# A nanobody at the helix and strand surfaces of a Bacteroidota endonuclease

## The starting complex

The starting design is a 114-residue nanobody that sits across helices, a strand and adjoining loops of an endonuclease from Bacteroidota. All structures and binding effects described here come from computation rather than measurement. Numbering is sequential along each chain and follows no antibody scheme.

Target: MLAEQEAVLFLTQKGHTILQRNWRFKALEIDIISQIGPYIVFTEVKRISSFSPKALQEKINSVKQTRLMRAAAEYMRIFVTADMEYRFDVICYSKNANPIHIEAAFYPNI

Starting nanobody: QVQLQESGGGLVQAGGSLRLSCAASGSISSKDVMGWYRQAPGKQREFVAISAGGNTGPAGSVKGRFTISRDNAKNTVYLQMNSLEPEDTAVYYCNVQKGYGSYWGQGTQVTVSA

Here is the predicted structure of the unmutated complex.
Amino acid sequence: MLAEQEAVLFLTQKGHTILQRNWRFKALEIDIISQIGPYIVFTEVKRISSFSPKALQEKINSVKQTRLMRAAAEYMRIFVTADMEYRFDVICYSKNANPIHIEAAFYPNI
Amino acid sequence: QVQLQESGGGLVQAGGSLRLSCAASGSISSKDVMGWYRQAPGKQREFVAISAGGNTGPAGSVKGRFTISRDNAKNTVYLQMNSLEPEDTAVYYCNVQKGYGSYWGQGTQVTVSA
């Protein structure tokens, strides 16, 4: 909750326009949907206790990627014209540290 | 402003190793995020490994075959790539995130032959 509010502010400072927060599709929820340039960006917010490379990867791996990708595809089909690209970002927060923004953290293995 | 120079790419046989380097110019501290991404033909760019807060060690991606390390005195991040497979063929990009800025290198080609 607090981490999500901080992520919205962080993305806004980076030039994102926030489109949705906690958008729901069936049993799935997307934490933040935003736009920057030609991208619609689907961002998951994760709290982390350590910024080691292994810990960061484990947080990225904990994202329900297949389910998130299906929800994102529906968002694009319903709300976005064909001229936009999309990507999946992860923002990791730790207390008393700047957030880590991992752009394009994963993509479907299709 | 940050400028990035990648090196170490090339052609290698499957099972071989490569070490990529990315030197950053400008004011970079151990708090800045440095990392590696890659883009294979016909695919979007994907995350490989990140060093944040000066942390180094094995990446959890690519089945643990890659290790990210960092030399803060030289403002350089490294990607040690072992047991390379043909599917690792891609352009590898260095990225630095400093404050709200995101900076990308030009990329270095890695080609892994069967």
């Amino acid at each position: 909750m607090l981490a999500e509010q901080e992520a919205v502010l962080f993305l806004t400072q980076k030039g994102h326009t926030i489109l949705q927060r906690n958008w729901r599709f069936k049993a799935l929820e997307i934490d933040i949907i935003s736009q920057i340039g030609p991208y619609i960006v689907f961002t998951e917010v994760k709290r982390i206790s350590s910024f080691s490379p292994k810990a960061l990867q484990e947080k990225i791996n904990s994202v329900k990627q297949t389910r998130l990708m299906r929800a994102a595809a529906e968002y694009m089909r319903i709300f976005v014209t064909a001229d936009m690209e999309y990507r999946f970002d992860v923002i990791c927060y730790s207390k008393n540290a700047n957030p880590i923004h991992i752009e394009a953290a994963f993509y479907p293995n299709i | 402003q940050v400028q990035l120079q990648e090196s170490g790419g090339g052609l290698v046989q499957a099972g071989g190793s490569l070490r990529l380097s990315c030197a950053a110019s400008g004011s970079i501290s151990s708090k800045d995020v440095m990392g590696w991404y890659r883009q294979a033909p016909g695919k979007q760019r994907e995350f490989v490994a990140i060093s944040a807060g000066g942390n180094t060690g094995p990446a959890g991606s690519v089945k643990g075959r890659f290790t990210i390390s960092r030399d803060n005195a030289k403002n350089t991040v490294y990607l040690q790539m072992n047991s390379l497979e043909p599917e690792d063929t891609a352009v590898y990009y260095c990225n630095v995130q400093k404050g709200y800025g995101s900076y990308w290198g030009q990329g270095t080609q890695v080609t892994v032959s069967a």

The nanobody's CDR2 lies along target residues 51–56, while Val33 in CDR1 rests on target Ile100. In CDR3, Tyr100 meets the target helix bearing Phe10, and Gln97 hydrogen-bonds to the backbone of target His101. The framework also takes part: Tyr37 bonds to the backbone of target Glu103, and Phe47 lies against target Gln57, Ile60, Ile102 and Ala105.

Each round alters the template, meaning the best design so far. Changes always refer to nanobody residues.

## CDR2 and the adjacent loops

Round 1 makes G57N in CDR2, where the glycine only grazes target Pro53. Owing to this change, the complex is predicted to weaken. The asparagine reaches target Leu56, and a few contacts form elsewhere, but nanobody Phe47 loses target Ile60 and nanobody Tyr100 loses target Lys14. The gains apparently fail to pay for the rearrangement.

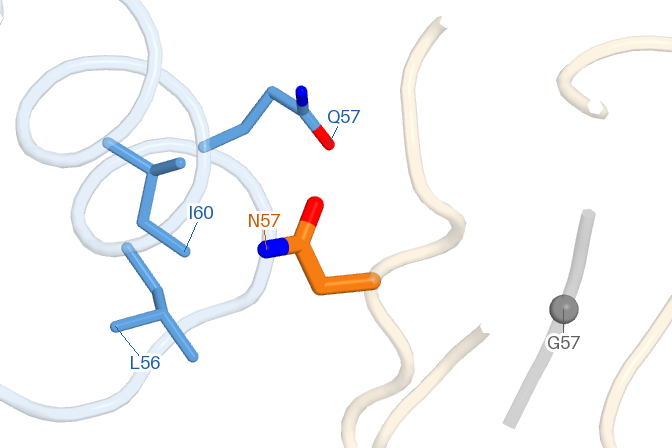
G57N near target Leu56, Gln57 and Ile60, with the old binder laid onto the new pose (old side chain gray, new orange, target residues blue). These views use one predicted model apiece and draw its polar contacts as dashes; the text follows the consensus of the predictions, so the two can differ.

Round 2 tests V33L/A52G/G57N/Y100F. The original residues touch, respectively, target Ile100, Phe51, the edge of Pro53, and the Phe10 helix. Modeling suggests that the nanobody loses much of its affinity. No reliable pose emerges, and the loss cannot be assigned to any one change.

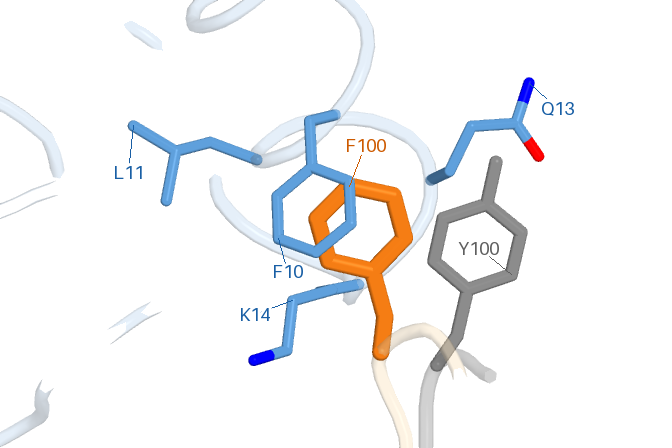
Y100F near target Phe10, Leu11, Gln13 and Lys14, laid onto the earlier pose.

Round 3 introduces I50P, replacing a CDR2 side chain that rests against target Leu56 and Ile102. Seemingly, the variant's predicted affinity is far lower than the template's. Its placement is uncertain. Proline has less hydrophobic reach and no backbone NH, so it may disturb both the packing and the nanobody's own strand.

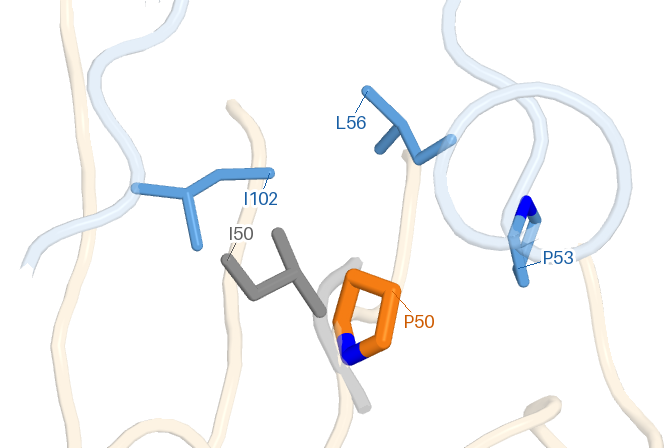
I50P beside target Pro53, Leu56 and Ile102.

Round 4 takes V33L alone, at the CDR1 contact with target Ile100. With this change, the modeled complex weakens sharply. There is no dependable pose to explain why, though leucine's branched tip may fit poorly here. This change alone could account for the result of round 2.

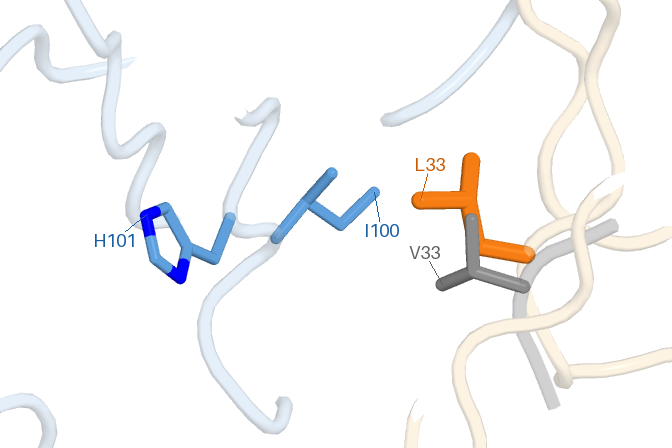
V33L beside target Ile100 and His101.

Round 5 tries I50W, again at the contact with target Leu56 and Ile102. Modeling suggests a large loss of affinity, and the binding mode is unresolved. Tryptophan is hydrophobic, but its rigid double ring is probably too bulky for the space that isoleucine fills.

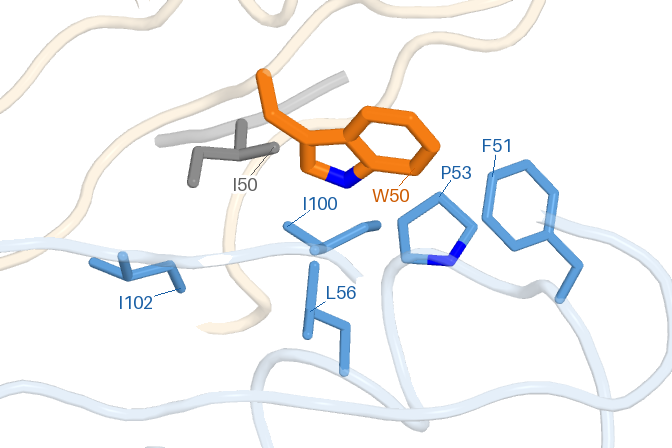
I50W among target Phe51, Pro53, Leu56, Ile100 and Ile102.

Round 6 combines N55P/T56S/Y100F/S102G. Nanobody Asn55 lies against target Ser52 and Tyr100 against the Phe10 helix, while Thr56 and Ser102 only brush target Pro53 and Glu103. Predicted affinity appears far below the template's, with no settled pose. Proline could constrain CDR2 and glycine could loosen CDR3, but these effects are not separated.

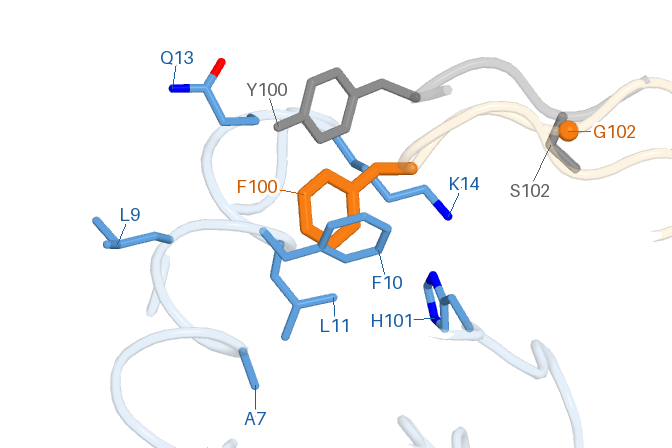
Y100F/S102G near target Phe10, Gln13, Lys14 and His101, laid onto the earlier pose.

## CDR3 and the CDR2 rim

Round 7 makes Y100L, replacing the CDR3 ring that lies on target Phe10, Gln13 and Lys14. As a result, the complex is expected to weaken. The model cannot place the variant with confidence. Leucine keeps the hydrophobicity but may lack the flat face that suits this helix.

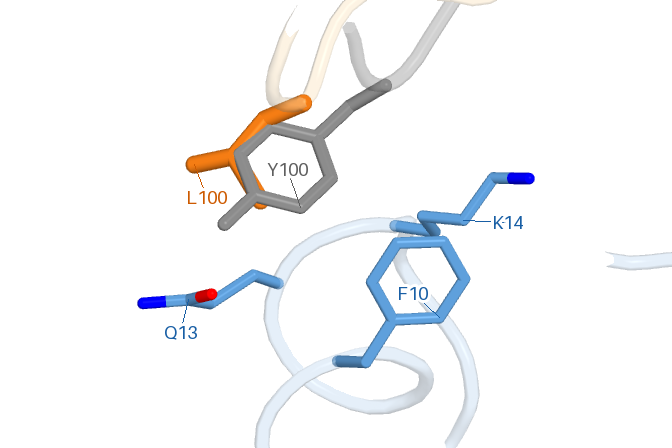
Y100L beside target Phe10, Gln13 and Lys14.

Round 8 tests I50F/T56G/P58E/S102W. Nanobody Ile50 contacts target Leu56 and Ile102; the other residues skim target Pro53, Lys54 or Glu103. Modeling suggests that affinity falls steeply, and no trustworthy pose results. Crowding at position 50 would agree with round 5, although the accompanying changes may matter as much.

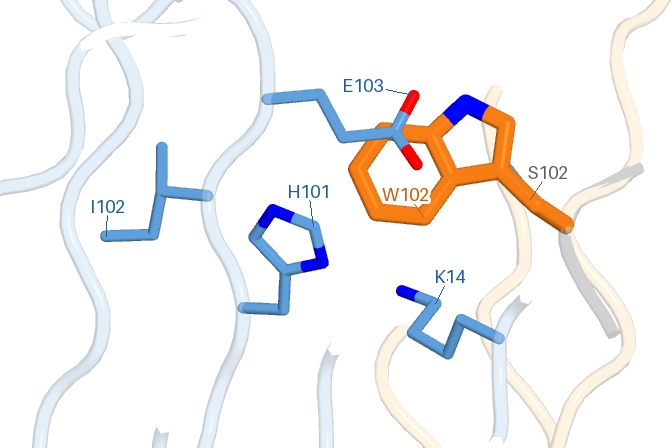
S102W near target Lys14, His101, Ile102 and Glu103, laid onto the earlier pose.

Round 9 introduces N55D/G57D/P58F/S102G. Of the original residues, only Asn55 makes a firm contact, with target Ser52. Seemingly, computed affinity is much lower than the template's. The pose is undetermined. Placing acidic groups near a partly hydrophobic surface could be costly, but this remains conjecture.

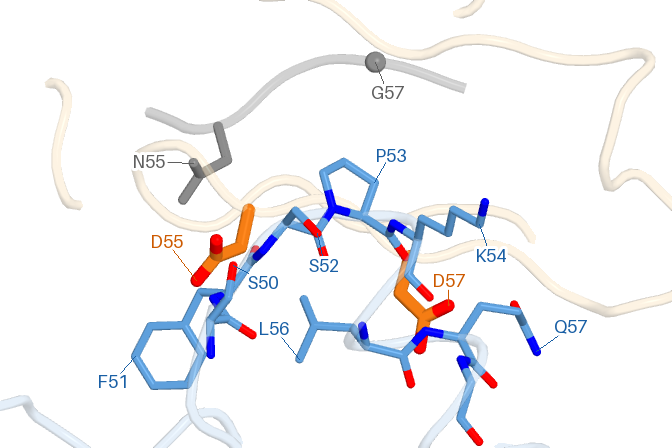
N55D/G57D near target Phe51, Ser52, Pro53, Leu56 and Gln57, laid onto the earlier pose.

Round 10 makes Y100R at the contact with target Phe10, Gln13 and Lys14. Owing to this change, the predicted complex weakens. Arginine still lies against Phe10 and Gln13 and adds a hydrogen bond to Gln13, but it loses Lys14. The bond evidently does not make up for replacing the ring with a flexible, charged chain.

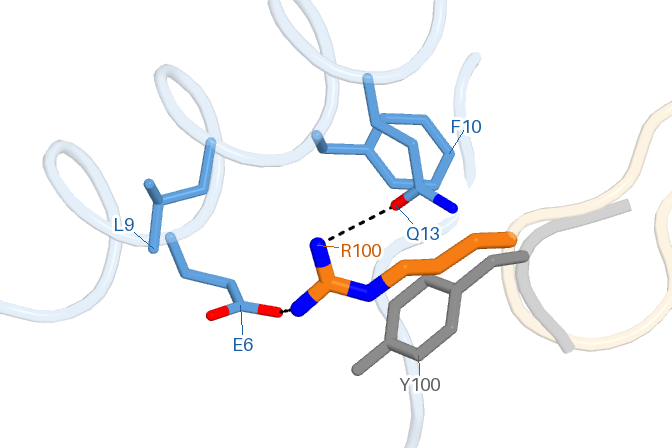
Y100R near target Glu6, Leu9, Phe10 and Gln13, with the old binder laid onto the new pose.

Round 11 combines A52T/N55G/P58L/Y100F. Beforehand, these positions meet target Phe51, Ser52, the fringe of Pro53 and Lys54, and the Phe10 helix, respectively. Modeling suggests that the nanobody roughly retains its affinity, and the template stays.

Nanobody Thr52 now touches target Ile100, Gly55 only grazes Pro53, and the Leu58 backbone bonds to target Gln57. Nanobody Phe100 keeps target Phe10 and Gln13, so the tyrosine hydroxyl seems dispensable in this combination. Gains and losses may be cancelling.

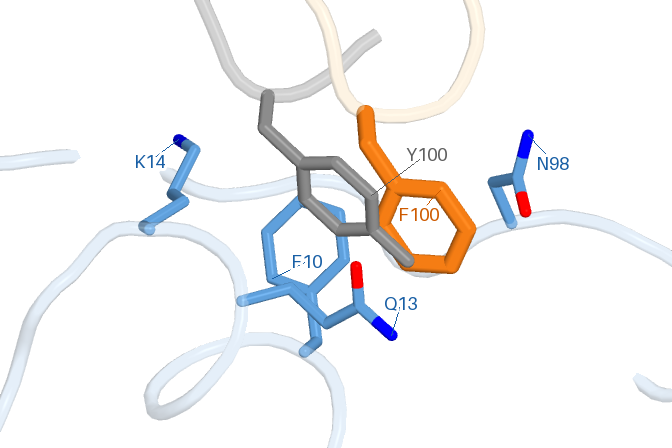
Y100F beside target Phe10, Gln13, Lys14 and Asn98.

Round 12 tries S102K in CDR3, where the serine scarcely reaches target Glu103. The variant's predicted affinity seems far lower than the template's, and no clear pose forms. Lysine might have paired with the glutamate, and the original contacts do not explain the loss.

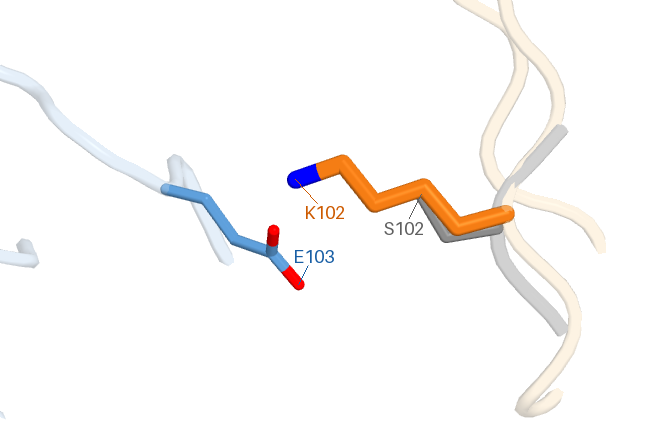
S102K beside target Glu103.

Round 13 tests V33I/I50W/N55S/Y100W, replacing residues that contact target Ile100, Leu56 and Ile102, Ser52, and the Phe10 helix. With these changes, the modeled complex weakens greatly and has no well-defined arrangement. I50W is damaging alone, so the result says little about its companions.

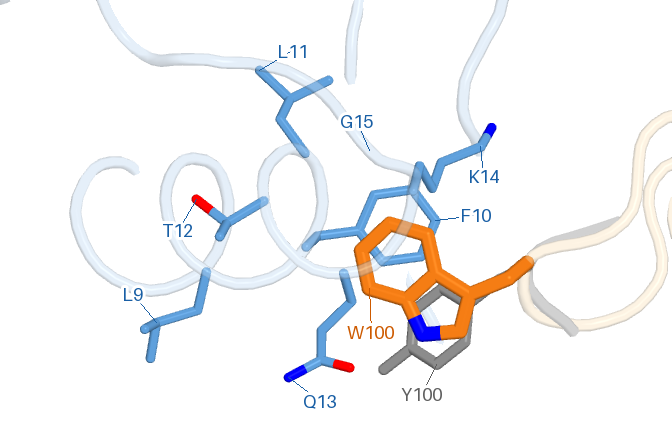
Y100W near target Phe10, Gln13 and Lys14, laid onto the earlier pose.

Round 14 makes Y100G, removing the side chain that covers target Phe10, Gln13 and Lys14. Modeling suggests a loss of affinity. The pose becomes uncertain, plausibly because glycine offers no side-chain packing and makes CDR3 more flexible.

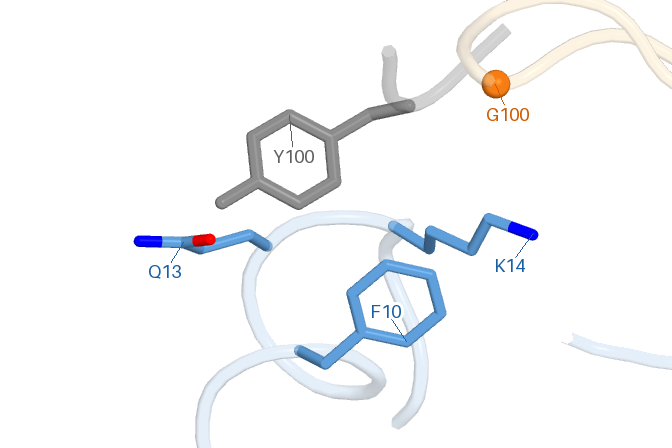
Y100G beside target Phe10, Gln13 and Lys14.

Round 15 takes Y100W alone, at the same helix contact. Seemingly, predicted affinity is lower than the template's, and the variant lacks a convincing pose. Aromatic character therefore appears insufficient: a six-membered ring may fit where the larger indole does not.

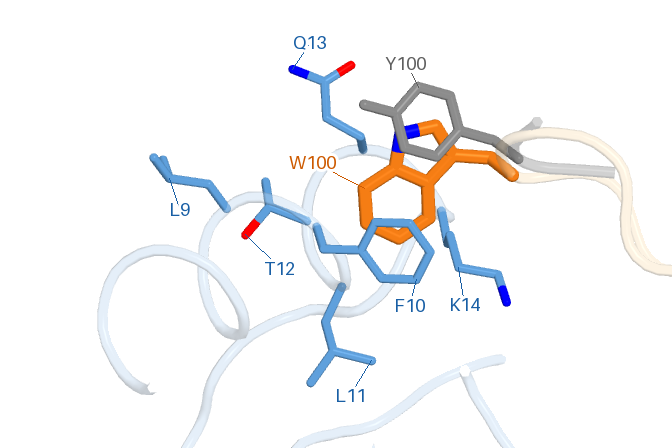
Y100W near target Leu9, Phe10, Gln13 and Lys14, laid onto the earlier pose.

## Position 55 and its surroundings

Round 16 makes N55G, removing the CDR2 side chain that rests on target Ser52. Owing to this change, the complex is predicted to weaken. No reliable pose is found. Lost contact or a looser loop could be responsible, in which case the other changes in round 11 presumably compensate.

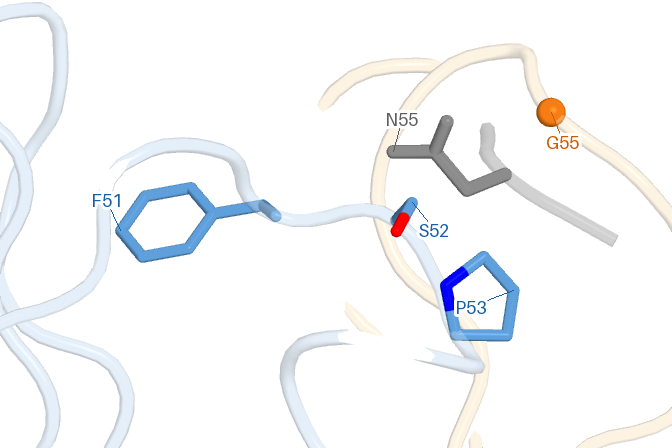
N55G beside target Phe51, Ser52 and Pro53.

Round 17 introduces N55S at the same contact with target Ser52. Modeling suggests that the nanobody gains affinity, and this variant becomes the template. Serine lies against target Phe51 and hydrogen-bonds to its backbone. A short polar side chain probably lets the loops approach closely, outweighing the contacts that nanobody Phe47 and Tyr100 lose with target Ala105 and Lys14.

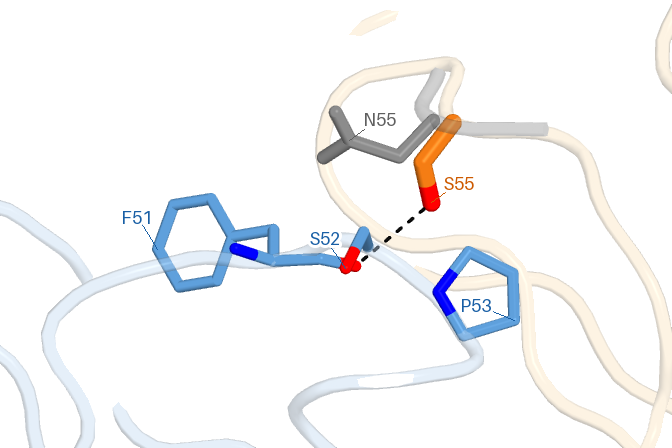
N55S beside target Phe51, Ser52 and Pro53.

Round 18 adds V33Q/T56S/G57Y/P58D to the N55S template. Nanobody Val33 rests on target Ile100, while the CDR2 residues only skim target Pro53 and, for Pro58, Lys54. The variant's predicted affinity appears far higher than the template's, and all four changes are carried forward.

Nanobody Tyr57 packs against target Phe51, Leu56 and Ile102 and hydrogen-bonds to target Gln57. Nanobody Gln33 keeps target Ile100 and adds a bond to the His101 backbone. Ser56 makes only glancing contacts, and Asp58 has no stable partner.

The pose also shifts. Nanobody Lys31 now meets target Ala97 and Asn98, with a backbone bond to the latter, while nanobody Gln44, Phe47 and Ile50 lose contacts with target Tyr107, Ile60 and Leu56, respectively. Tyrosine may cover a hydrophobic patch too broad for asparagine, and glutamine offers a bond that leucine cannot, but no change is isolated for credit.

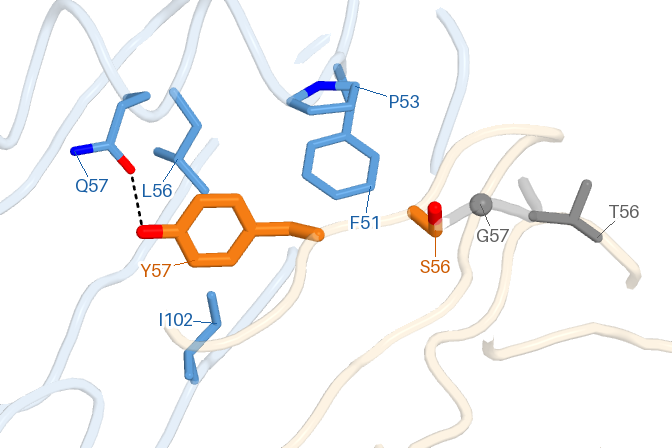
G57Y/T56S near target Phe51, Pro53, Leu56, Gln57 and Ile102, with the old binder laid onto the new pose.

Round 19 makes S55K, replacing the serine that touches target Phe51 and bonds to its backbone. With this change, the modeled complex weakens sharply, and serine is kept. Lysine still touches Phe51, but the hydrogen bond disappears, as do the contacts of nanobody Lys31 with target Ala97 and Asn98. The long side chain probably disturbs the seating of both CDR1 and CDR2.

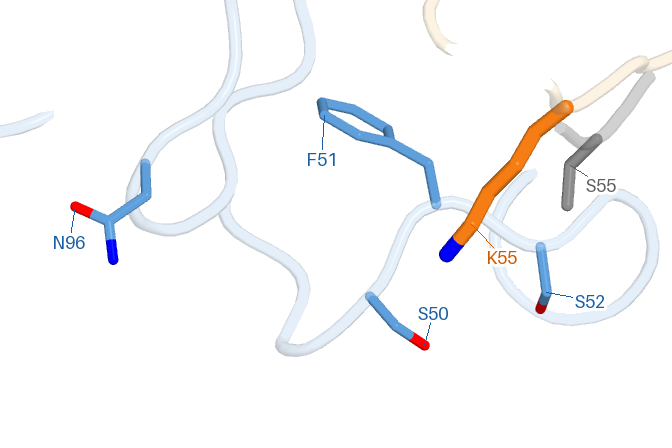
S55K beside target Ser50, Phe51, Ser52 and Asn96.

## The final interface

The best design comes from round 18 and carries V33Q/N55S/T56S/G57Y/P58D. Its interface is confidently modeled, and its predicted binding is far stronger than that of the starting nanobody.

Final nanobody: QVQLQESGGGLVQAGGSLRLSCAASGSISSKDQMGWYRQAPGKQREFVAISAGGSSYDAGSVKGRFTISRDNAKNTVYLQMNSLEPEDTAVYYCNVQKGYGSYWGQGTQVTVSA

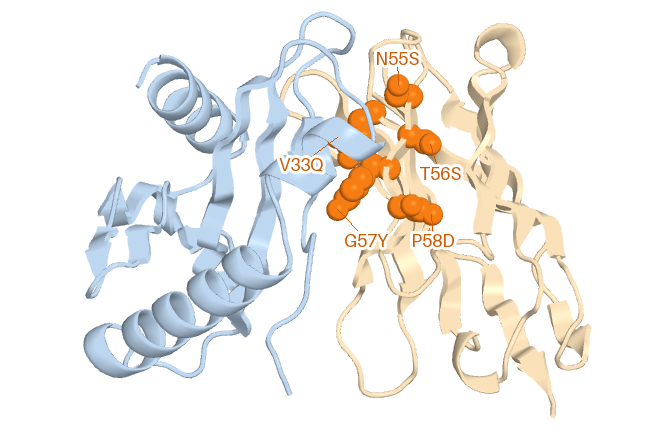
The whole final complex, with the target pale blue, the nanobody pale orange and the side chains that differ from the start as orange spheres.

## What the target wants from a binder

The predictions favor covering the target's hydrophobic patch of Phe51, Leu56 and Ile102 while bonding to exposed backbone nearby. Nanobody position 50 suits isoleucine, and position 55 a small hydrogen-bonding residue, with serine the only change shown to help alone. Tyrosine at 57 and glutamine at 33 each combine packing with a hydrogen bond, although they are supported only as part of a set. Position 100 favors tyrosine, or possibly phenylalanine, against target Phe10 and Gln13.

The surrounding contacts are worth preserving. Nanobody Lys31, Asp32 and Gly53 engage the target's 96–98 loop; Tyr37, Gln97 and Ser102 bond to target Glu103; and Phe47 lies against target Ile102 and Ala105.

In the nanobody, the predictions argue against proline or tryptophan at 50, leucine at 33, lysine at 55 or 102, and lone changes to glycine at 55 or asparagine at 57. At position 100, glycine, leucine, arginine and tryptophan are all disfavored. Added bulk or a new contact appears useful only when the rest of the interface can accommodate it.